Tuning a nanobody against PAE1632, mutation by mutation

The target was the UPF0201 protein PAE1632 from Thermoprotei: MRVEAIVEVRMTEDRGKVLKALENVFTPMRIEERQSDMGTILVATCEGHKCLEKLRSAIWRQGIQDAARSVISRGIVGEDTVVFSVNKQAAYVGVVSFVTEAGESPLGPITFTVKTNDVRQFIDWLAPRTYRGRVYYEAPPPD

The starting binder was a nanobody: EVQLVESGGGVVQPGGSLRLSCVASRIDFSTILLAWYRQTPGNQRDWLATITVSGDTYYADSVKGRFTVSRDNAKNTVYLQMNSLRPEDTALYYCRDRHYKYWGQGTLVTVSS

This is the structural model for those sequences.
Amino acid sequence: MRVEAIVEVRMTEDRGKVLKALENVFTPMRIEERQSDMGTILVATCEGHKCLEKLRSAIWRQGIQDAARSVISRGIVGEDTVVFSVNKQAAYVGVVSFVTEAGESPLGPITFTVKTNDVRQFIDWLAPRTYRGRVYYEAPPPD
Amino acid sequence: EVQLVESGGGVVQPGGSLRLSCVASRIDFSTILLAWYRQTPGNQRDWLATITVSGDTYYADSVKGRFTVSRDNAKNTVYLQMNSLRPEDTALYYCRDRHYKYWGQGTLVTVSS
């Protein structure tokens, strides 16, 4: 499994705070910085399911597995890849809030691209269905 | 103010080819995650193809082997090469940036005799 996270550091933002937002929901192994007219773009990469354990923990703590499953399933691209986004400001305070429409995150979201051997197993691991607010099946970690 | 503009649509005979373009402005094109979609009247937009920042490509089964997505970073452009076109490929074709979630206005492709 490979994960890429893209997030901007706008000219008006503190790089340290944007990094904290990213690290609250992702465990980067490498971060590449690119300059743009609007500021800095962070391209963070990591391999393995441990990259997203913080994201998974936040989704489960918030009790939003069903909502997350719905959003992430709409982000599937082909057989082996899923793309989804979260609010950068919410991530700074440790809260997962999905971004699905233009204008919802004016300073840009954190966008994840996840390449995995089994997209359905990844989604089941990250955001299992609940019944009466409980998880009854925990999928094994994806590859 | 991200702006996406599609072009290259038109009328073509079955078995023909078209190349669509999506030009992006007011964005660092090197970070762009672009997907192509199409929509027929009365239906939802269907995903067709995606190209990533690293240049990886993904296709829906309905177009795999016939359509090719590519990028030209010098021109801030993503292309959709459509070959072996069929009447069921008739649709309004959109590009979408998957990071900022902006849509283009669409370009019409008609495949008919």

The site was a stretch of the target's β-strands and nearby loops, mixing hydrophobic residues such as Ile6, Ile41 and Val83 with charged ones such as Arg2, Glu4 and Glu8. The nanobody met it with all three CDR loops and some framework. Numbering runs sequentially along each chain and follows no antibody scheme.

Nothing was measured: every structure and outcome here was computed. Each variant was made by mutating the incumbent, the best nanobody so far, and was judged against it.

The first variant had leucine in place of Ser30 in CDR1 and asparagine in place of Tyr100 in CDR3. The pair was predicted to benefit binding and became the incumbent. Ser30 had made a backbone hydrogen bond to the target's Arg34, whereas leucine rested against target Ser36. Asparagine gave up the tyrosine's hydrogen bond to target Glu8 and its packing there and on Gly108. New packing by the leucine may have helped, but neither mutation was tested alone.

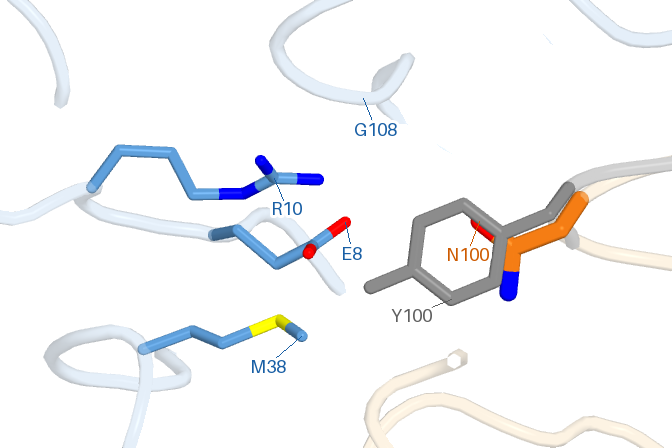
Asparagine (new, orange) in place of Tyr100 (old, gray), with the target's Glu8, Arg10, Met38 and Gly108 in blue. Only one of the repeated predictions is pictured each time, with dashes for its possible hydrogen bonds; only those that persist from model to model count as bonds in the text.

Leucine in place of Arg98 in CDR3 raised predicted affinity greatly over the incumbent and was carried forward. Both side chains lay against the target's Val83. The likely explanation is that a hydrophobic leucine suited the valine better than an arginine, whose charge is costly to bury.

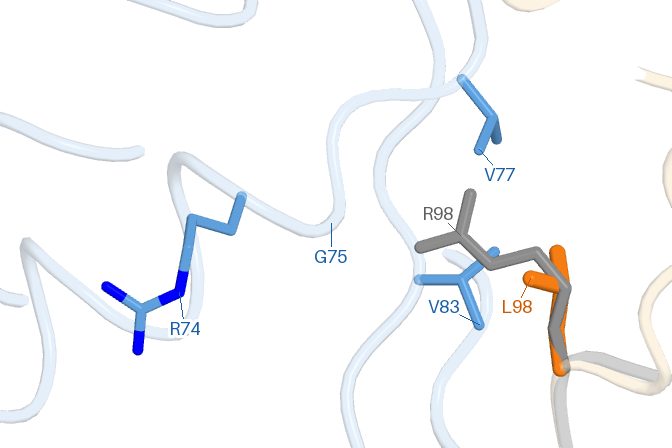
Leucine in place of Arg98, near the target's Arg74, Val77 and Val83.

With alanine in place of Leu33 in CDR1 and tyrosine in place of Asp56 in CDR2, affinity was expected to decrease, so the incumbent stayed. Alanine lost the leucine's contact with target Val83. Tyrosine leaned on target Arg2 but could not reproduce the aspartate's salt bridge. Either loss could have been responsible.

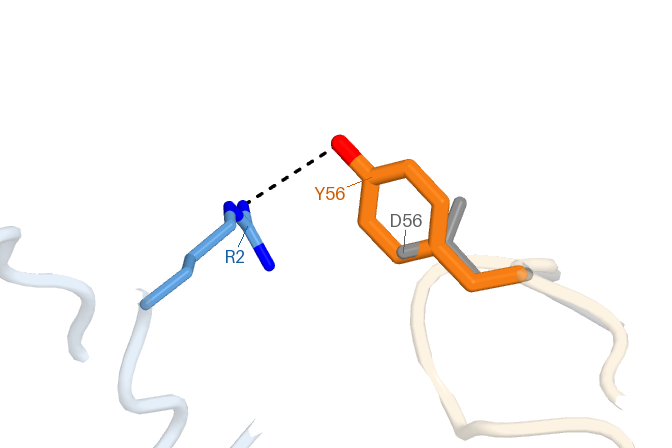
Tyrosine in place of Asp56, beside the target's Arg2.

Phenylalanine in place of Leu30, with arginine in place of Lys101 in CDR3, was inconsequential for modelled binding and was not kept. The ring retained the leucine's contact with target Ile41 and exchanged Ser36 for Arg34. Arginine preserved the lysine's hydrogen bond to target Ser85 and its packing along Thr100 to Ala102, adding a bond to the Val99 backbone. Both apparently did much the same job as their predecessors.

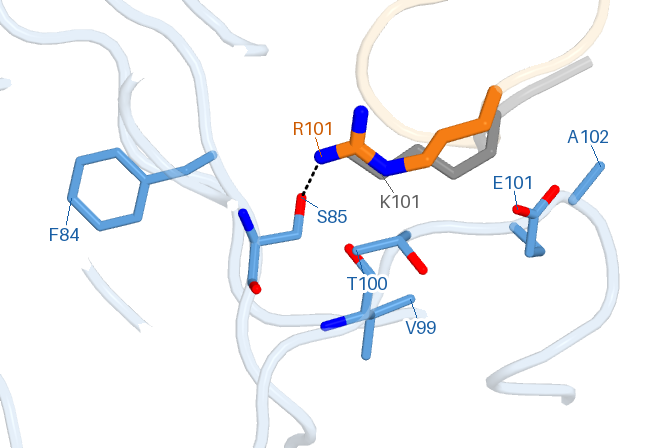
Arginine in place of Lys101, with the target's Ser85 and Val99 to Ala102.

Aspartate in place of Ile27 in CDR1 and tryptophan in place of His99 in CDR3 took predicted affinity far below the incumbent's. The variant could not be placed reliably on the target, so its contacts were unknown. Ile27 had only grazed target Met38, but His99 had nestled against the target's Ile6, Pro109 and Thr111 and hydrogen bonded to Glu8 and Thr111. Tryptophan may have been too bulky for that niche.

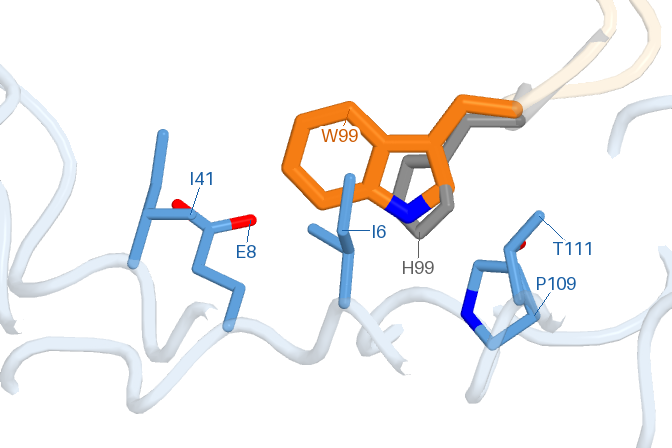
Tryptophan in place of His99, with the target's Ile6, Glu8, Pro109 and Thr111.

Given aspartate in place of Thr50 and proline in place of Tyr58, both in CDR2, expected affinity fell steeply, and no trustworthy binding position emerged. Thr50 had brushed target Val77, while Tyr58 had hydrogen bonded to target Arg2 and lain on Thr81 and Lys115. Proline lacks the ring's reach and can disrupt a strand, and aspartate may have put a charge near the valine.

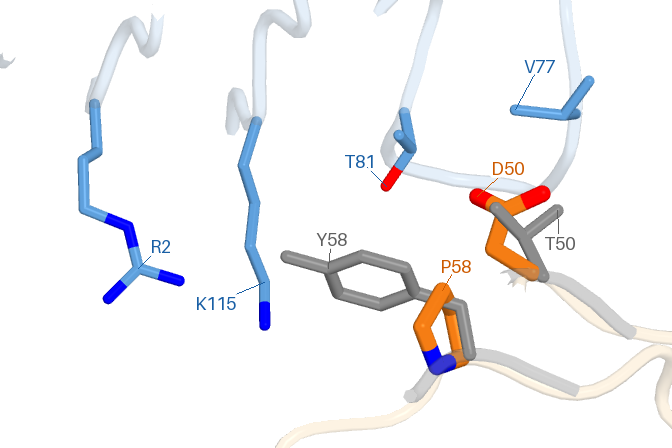
Proline in place of Tyr58 and aspartate in place of Thr50, laid onto the earlier design's pose, with the target's Arg2, Val77, Thr81 and Lys115.

Glutamate in place of Asp28 and aspartate in place of Leu33, both in CDR1, were predicted to be very harmful to binding. Asp28 had hydrogen bonded to target Ser36 and touched Met38; the longer glutamate only skimmed Met38 and the like-charged Glu8. Aspartate hardly reached target Val83, where the leucine had packed. An acid beside that valine was probably a poor match.

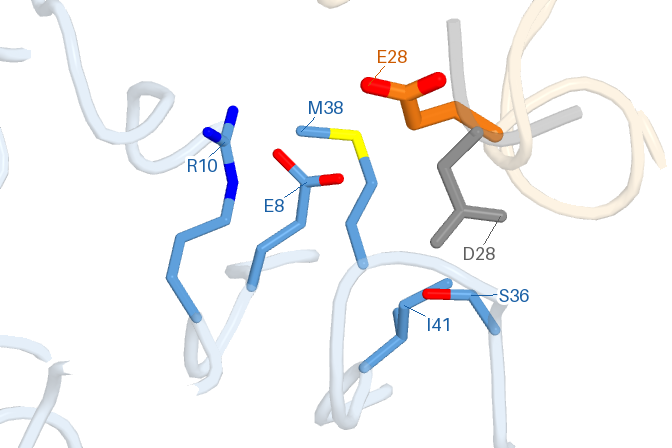
Glutamate in place of Asp28, with the target's Glu8, Ser36 and Met38.

Relative to the incumbent, phenylalanine in place of both Leu33 and CDR2's Thr52 lowered computed affinity sharply. The ring at 33 kept target Val83 and added Thr113, and the ring at 52 pressed on target Glu4 and Thr113, which threonine had scarcely met. However, the nanobody's framework Trp47 came away from target Val77 and Gly78. The extra bulk may have levered that edge of the interface apart.

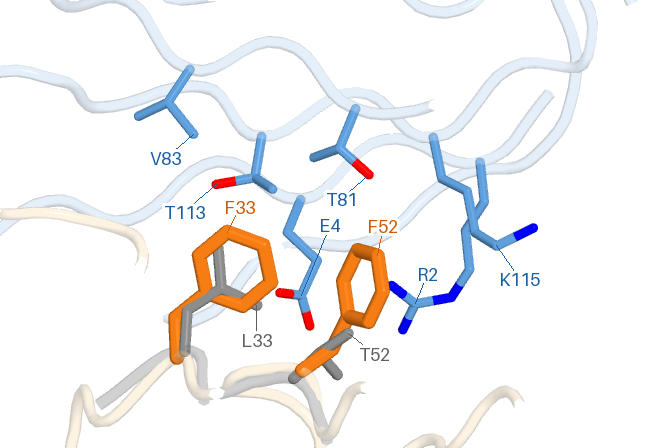
Phenylalanine in place of Leu33 and Thr52, with the old binder laid onto the new pose, near the target's Glu4, Val83 and Thr113.

With asparagine in place of Asp28 and threonine in place of Ser54 in CDR2, affinity was expected to drop. Asparagine hydrogen bonded to target Glu8 as well as Ser36, and threonine kept the serine's bond to target Glu4. The cost may have lain in CDR3, where His99 lost its bond to target Glu8 and Lys101 its bond to target Ser85.

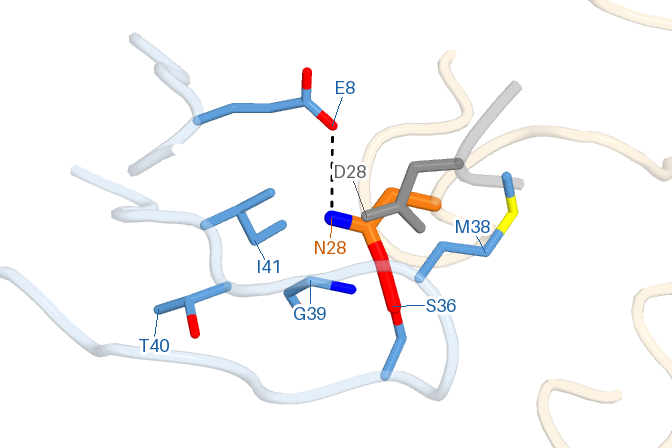
Asparagine in place of Asp28, with the target's Glu8, Ser36 and Met38.

Alanine in place of Val53 in CDR2 and tyrosine in place of Asn100 made little difference to predicted binding, and the incumbent stood. Alanine kept the valine's contact with target Ile6 and its backbone bond to Arg34. The restored tyrosine, far more engaged than asparagine, hydrogen bonded to target Glu8 and Arg10 and lay over Gly108 and Pro109. These richer contacts brought no net gain, although the alanine could have masked one.

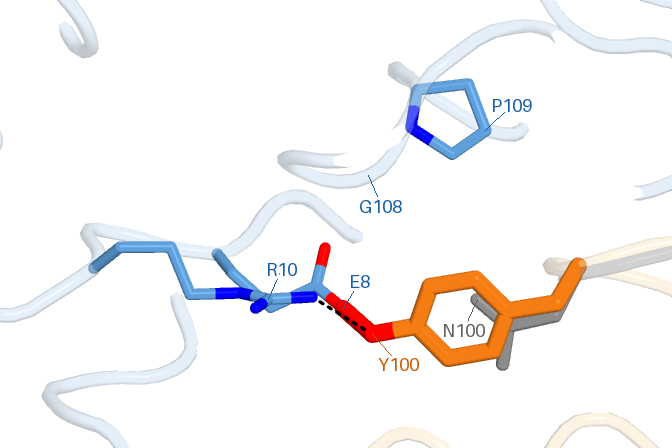
Tyrosine in place of Asn100, with the target's Glu8, Arg10, Gly108 and Pro109.

Isoleucine in place of Leu30 and valine in place of Leu98 cut modelled affinity far below baseline and left the binding position uncertain. The leucines had sat against the target's Ser36 and Ile41, and its Val83, respectively. Both replacements were still hydrophobic, but they branch next to the backbone, and valine is shorter. Shape and reach therefore seemed to matter at one position or both.

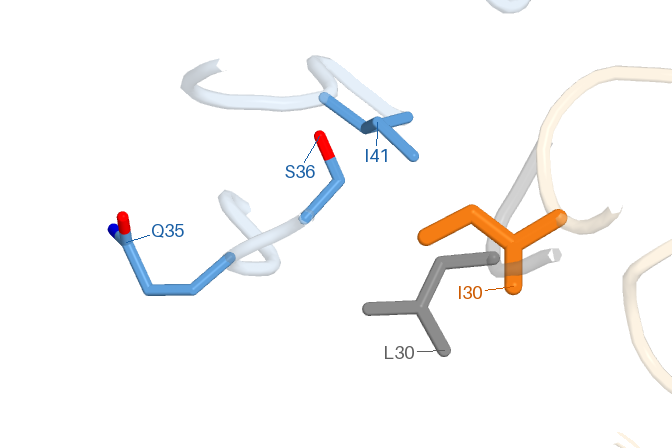
Isoleucine in place of Leu30, with the target's Gln35, Ser36 and Ile41.

With lysine in place of His99 as the only mutation, expected affinity decreased drastically. The histidine's hydrogen bonds to target Glu8 and Thr111 vanished, and its packing on Ile6, Pro109 and Thr111 dwindled to glancing contact. A positive charge near a glutamate sounds attractive, but the flexible chain apparently could not stand in for a compact ring.

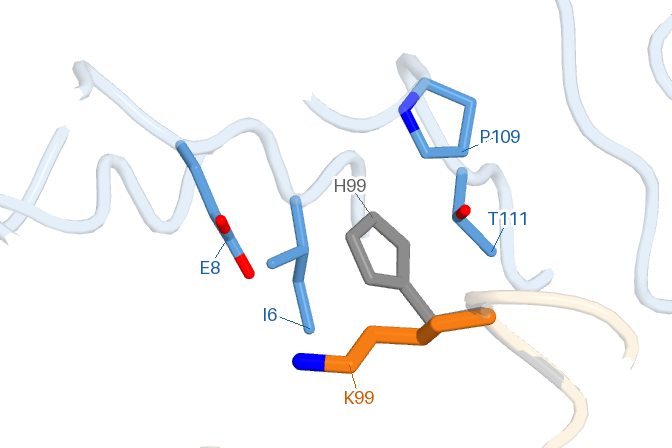
Lysine in place of His99, with the target's Ile6, Glu8, Pro109 and Thr111.

Tyrosine in place of His99 and glycine in place of Lys101 did severe harm to predicted binding, with no dependable placement on the target. Tyrosine is longer than histidine and lacks its hydrogen-bonding ring nitrogens. Glycine removed the side chain that had reached target Ser85 and the Thr100 to Ala102 loop. Either change might have unseated CDR3.

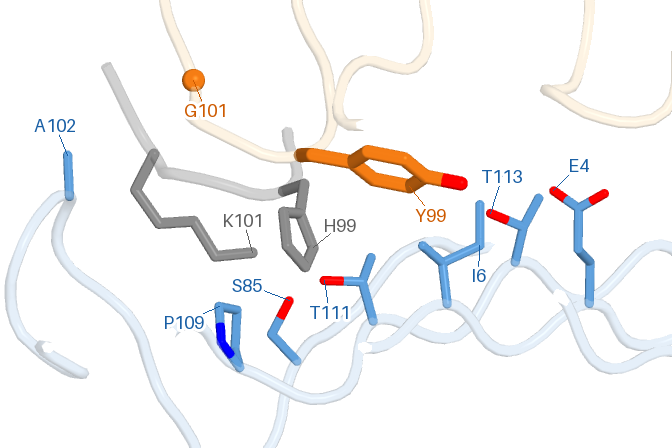
Tyrosine in place of His99 and glycine in place of Lys101, with the target's Ile6, Ser85, Ala102 and Thr111.

Asparagine in place of Tyr102 in CDR3 lowered predicted affinity from the incumbent's level. The tyrosine had covered the target's Ala102, which asparagine hardly touched. In CDR2, Val53 and Ser54 also lost their hydrogen bonds to target Arg34 and Glu4, suggesting that the ring had helped steady the wider interface.

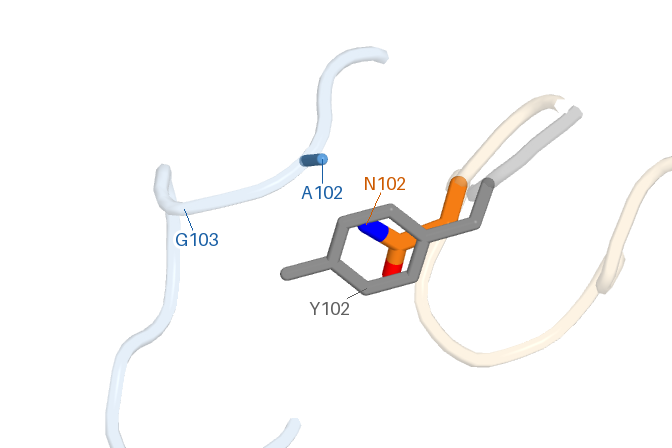
Asparagine in place of Tyr102, beside the target's Ala102 and Gly103.

With leucine in place of both Thr31 and Ile32 in CDR1, expected affinity rose greatly, and this variant became the incumbent. The two positions traded roles. Thr31 had touched target Glu8 and Ile41 while Ile32 made no lasting contact; now Leu31 was disengaged and Leu32 packed on target Ile6, Glu8 and Ile41. The nanobody's Tyr102 also gained a hydrogen bond to the backbone of target Gly103, though its Asp28 lost the one to target Ser36. Better cover of the target's isoleucines plausibly explained the gain, but the credit belonged to the pair.

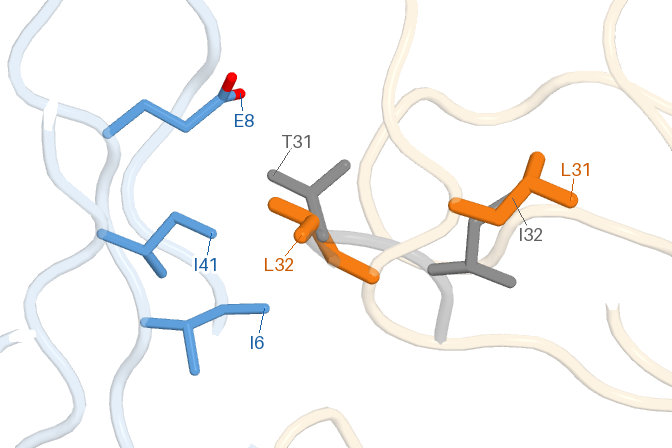
Leucine in place of Ile32 and Thr31, with the target's Ile6, Glu8 and Ile41.

Alanine in place of Ser54 was harmful to modelled binding and was dropped. Without a hydroxyl, the side chain could not hydrogen bond to target Glu4, and the bond from the nanobody's Tyr102 to target Gly103 went too. The hydroxyl probably mattered, though the earlier threonine variant showed that keeping it was no guarantee.

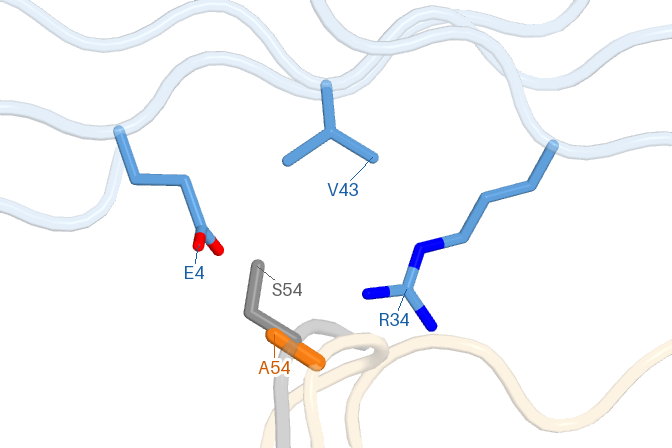
Alanine in place of Ser54, with the target's Glu4, Arg34 and Val43.

Lysine in place of His99, now on the newer incumbent, again reduced predicted affinity, though less severely. It packed on target Pro109 and Thr111 but lost Ile6 and the hydrogen bonds to Glu8 and Thr111. The nanobody shifted, and its Leu32 left target Glu8 and Ile41, so the histidine may also have helped hold CDR1 in position.

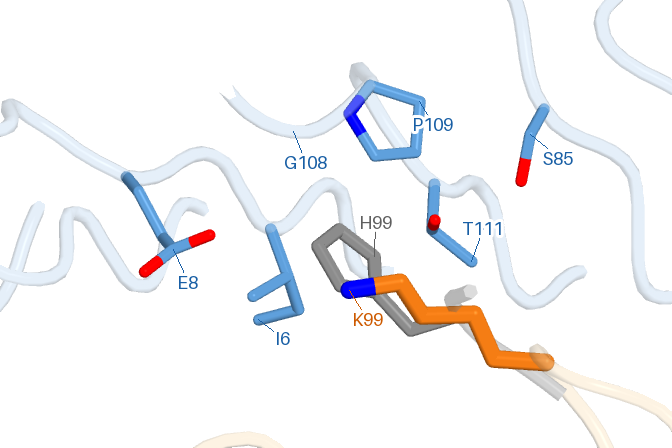
Lysine in place of His99, with the target's Ile6, Glu8, Ser85, Pro109 and Thr111.

The best design overall carried leucine in place of Ser30, Thr31, Ile32 and Arg98, and asparagine in place of Tyr100. It was predicted to bind far better than the starting nanobody, with a confidently modelled interface.

Its sequence was: EVQLVESGGGVVQPGGSLRLSCVASRIDFLLLLLAWYRQTPGNQRDWLATITVSGDTYYADSVKGRFTVSRDNAKNTVYLQMNSLRPEDTALYYCRDLHNKYWGQGTLVTVSS

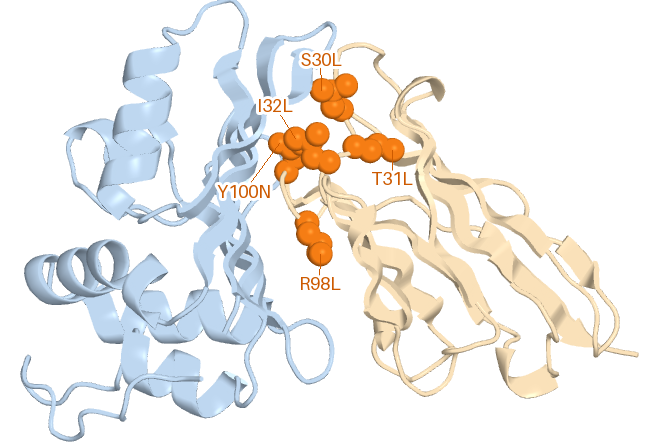
The whole final complex, with the target pale blue, the binder pale orange and side chains that differ from the start as orange spheres.

For this target, the predictions favored hydrophobic side chains of the right shape on two patches: the nanobody's Leu32 on target Ile6 and Ile41, and its Leu33 and Leu98 on target Val83. Only Leu98 was isolated as a gain. They also favored histidine at 99, packing while hydrogen bonding to target Glu8 and Thr111, along with serine at 54 for target Glu4 and tyrosine at 102 over target Ala102.

Evidence from paired mutations, which is less direct, supported keeping Asp28, Asp56 opposite target Arg2, Tyr58 against target Lys115, and a long basic side chain at 101 for target Ser85. The nanobody's positions 53 and 100 appeared more forgiving, and 30 accepted leucine or phenylalanine. The predictions argued against charge beside target Val83, lysine or larger rings at 99, added bulk at 33 and 52 together, and swapping the leucines at 30 and 98 for β-branched residues.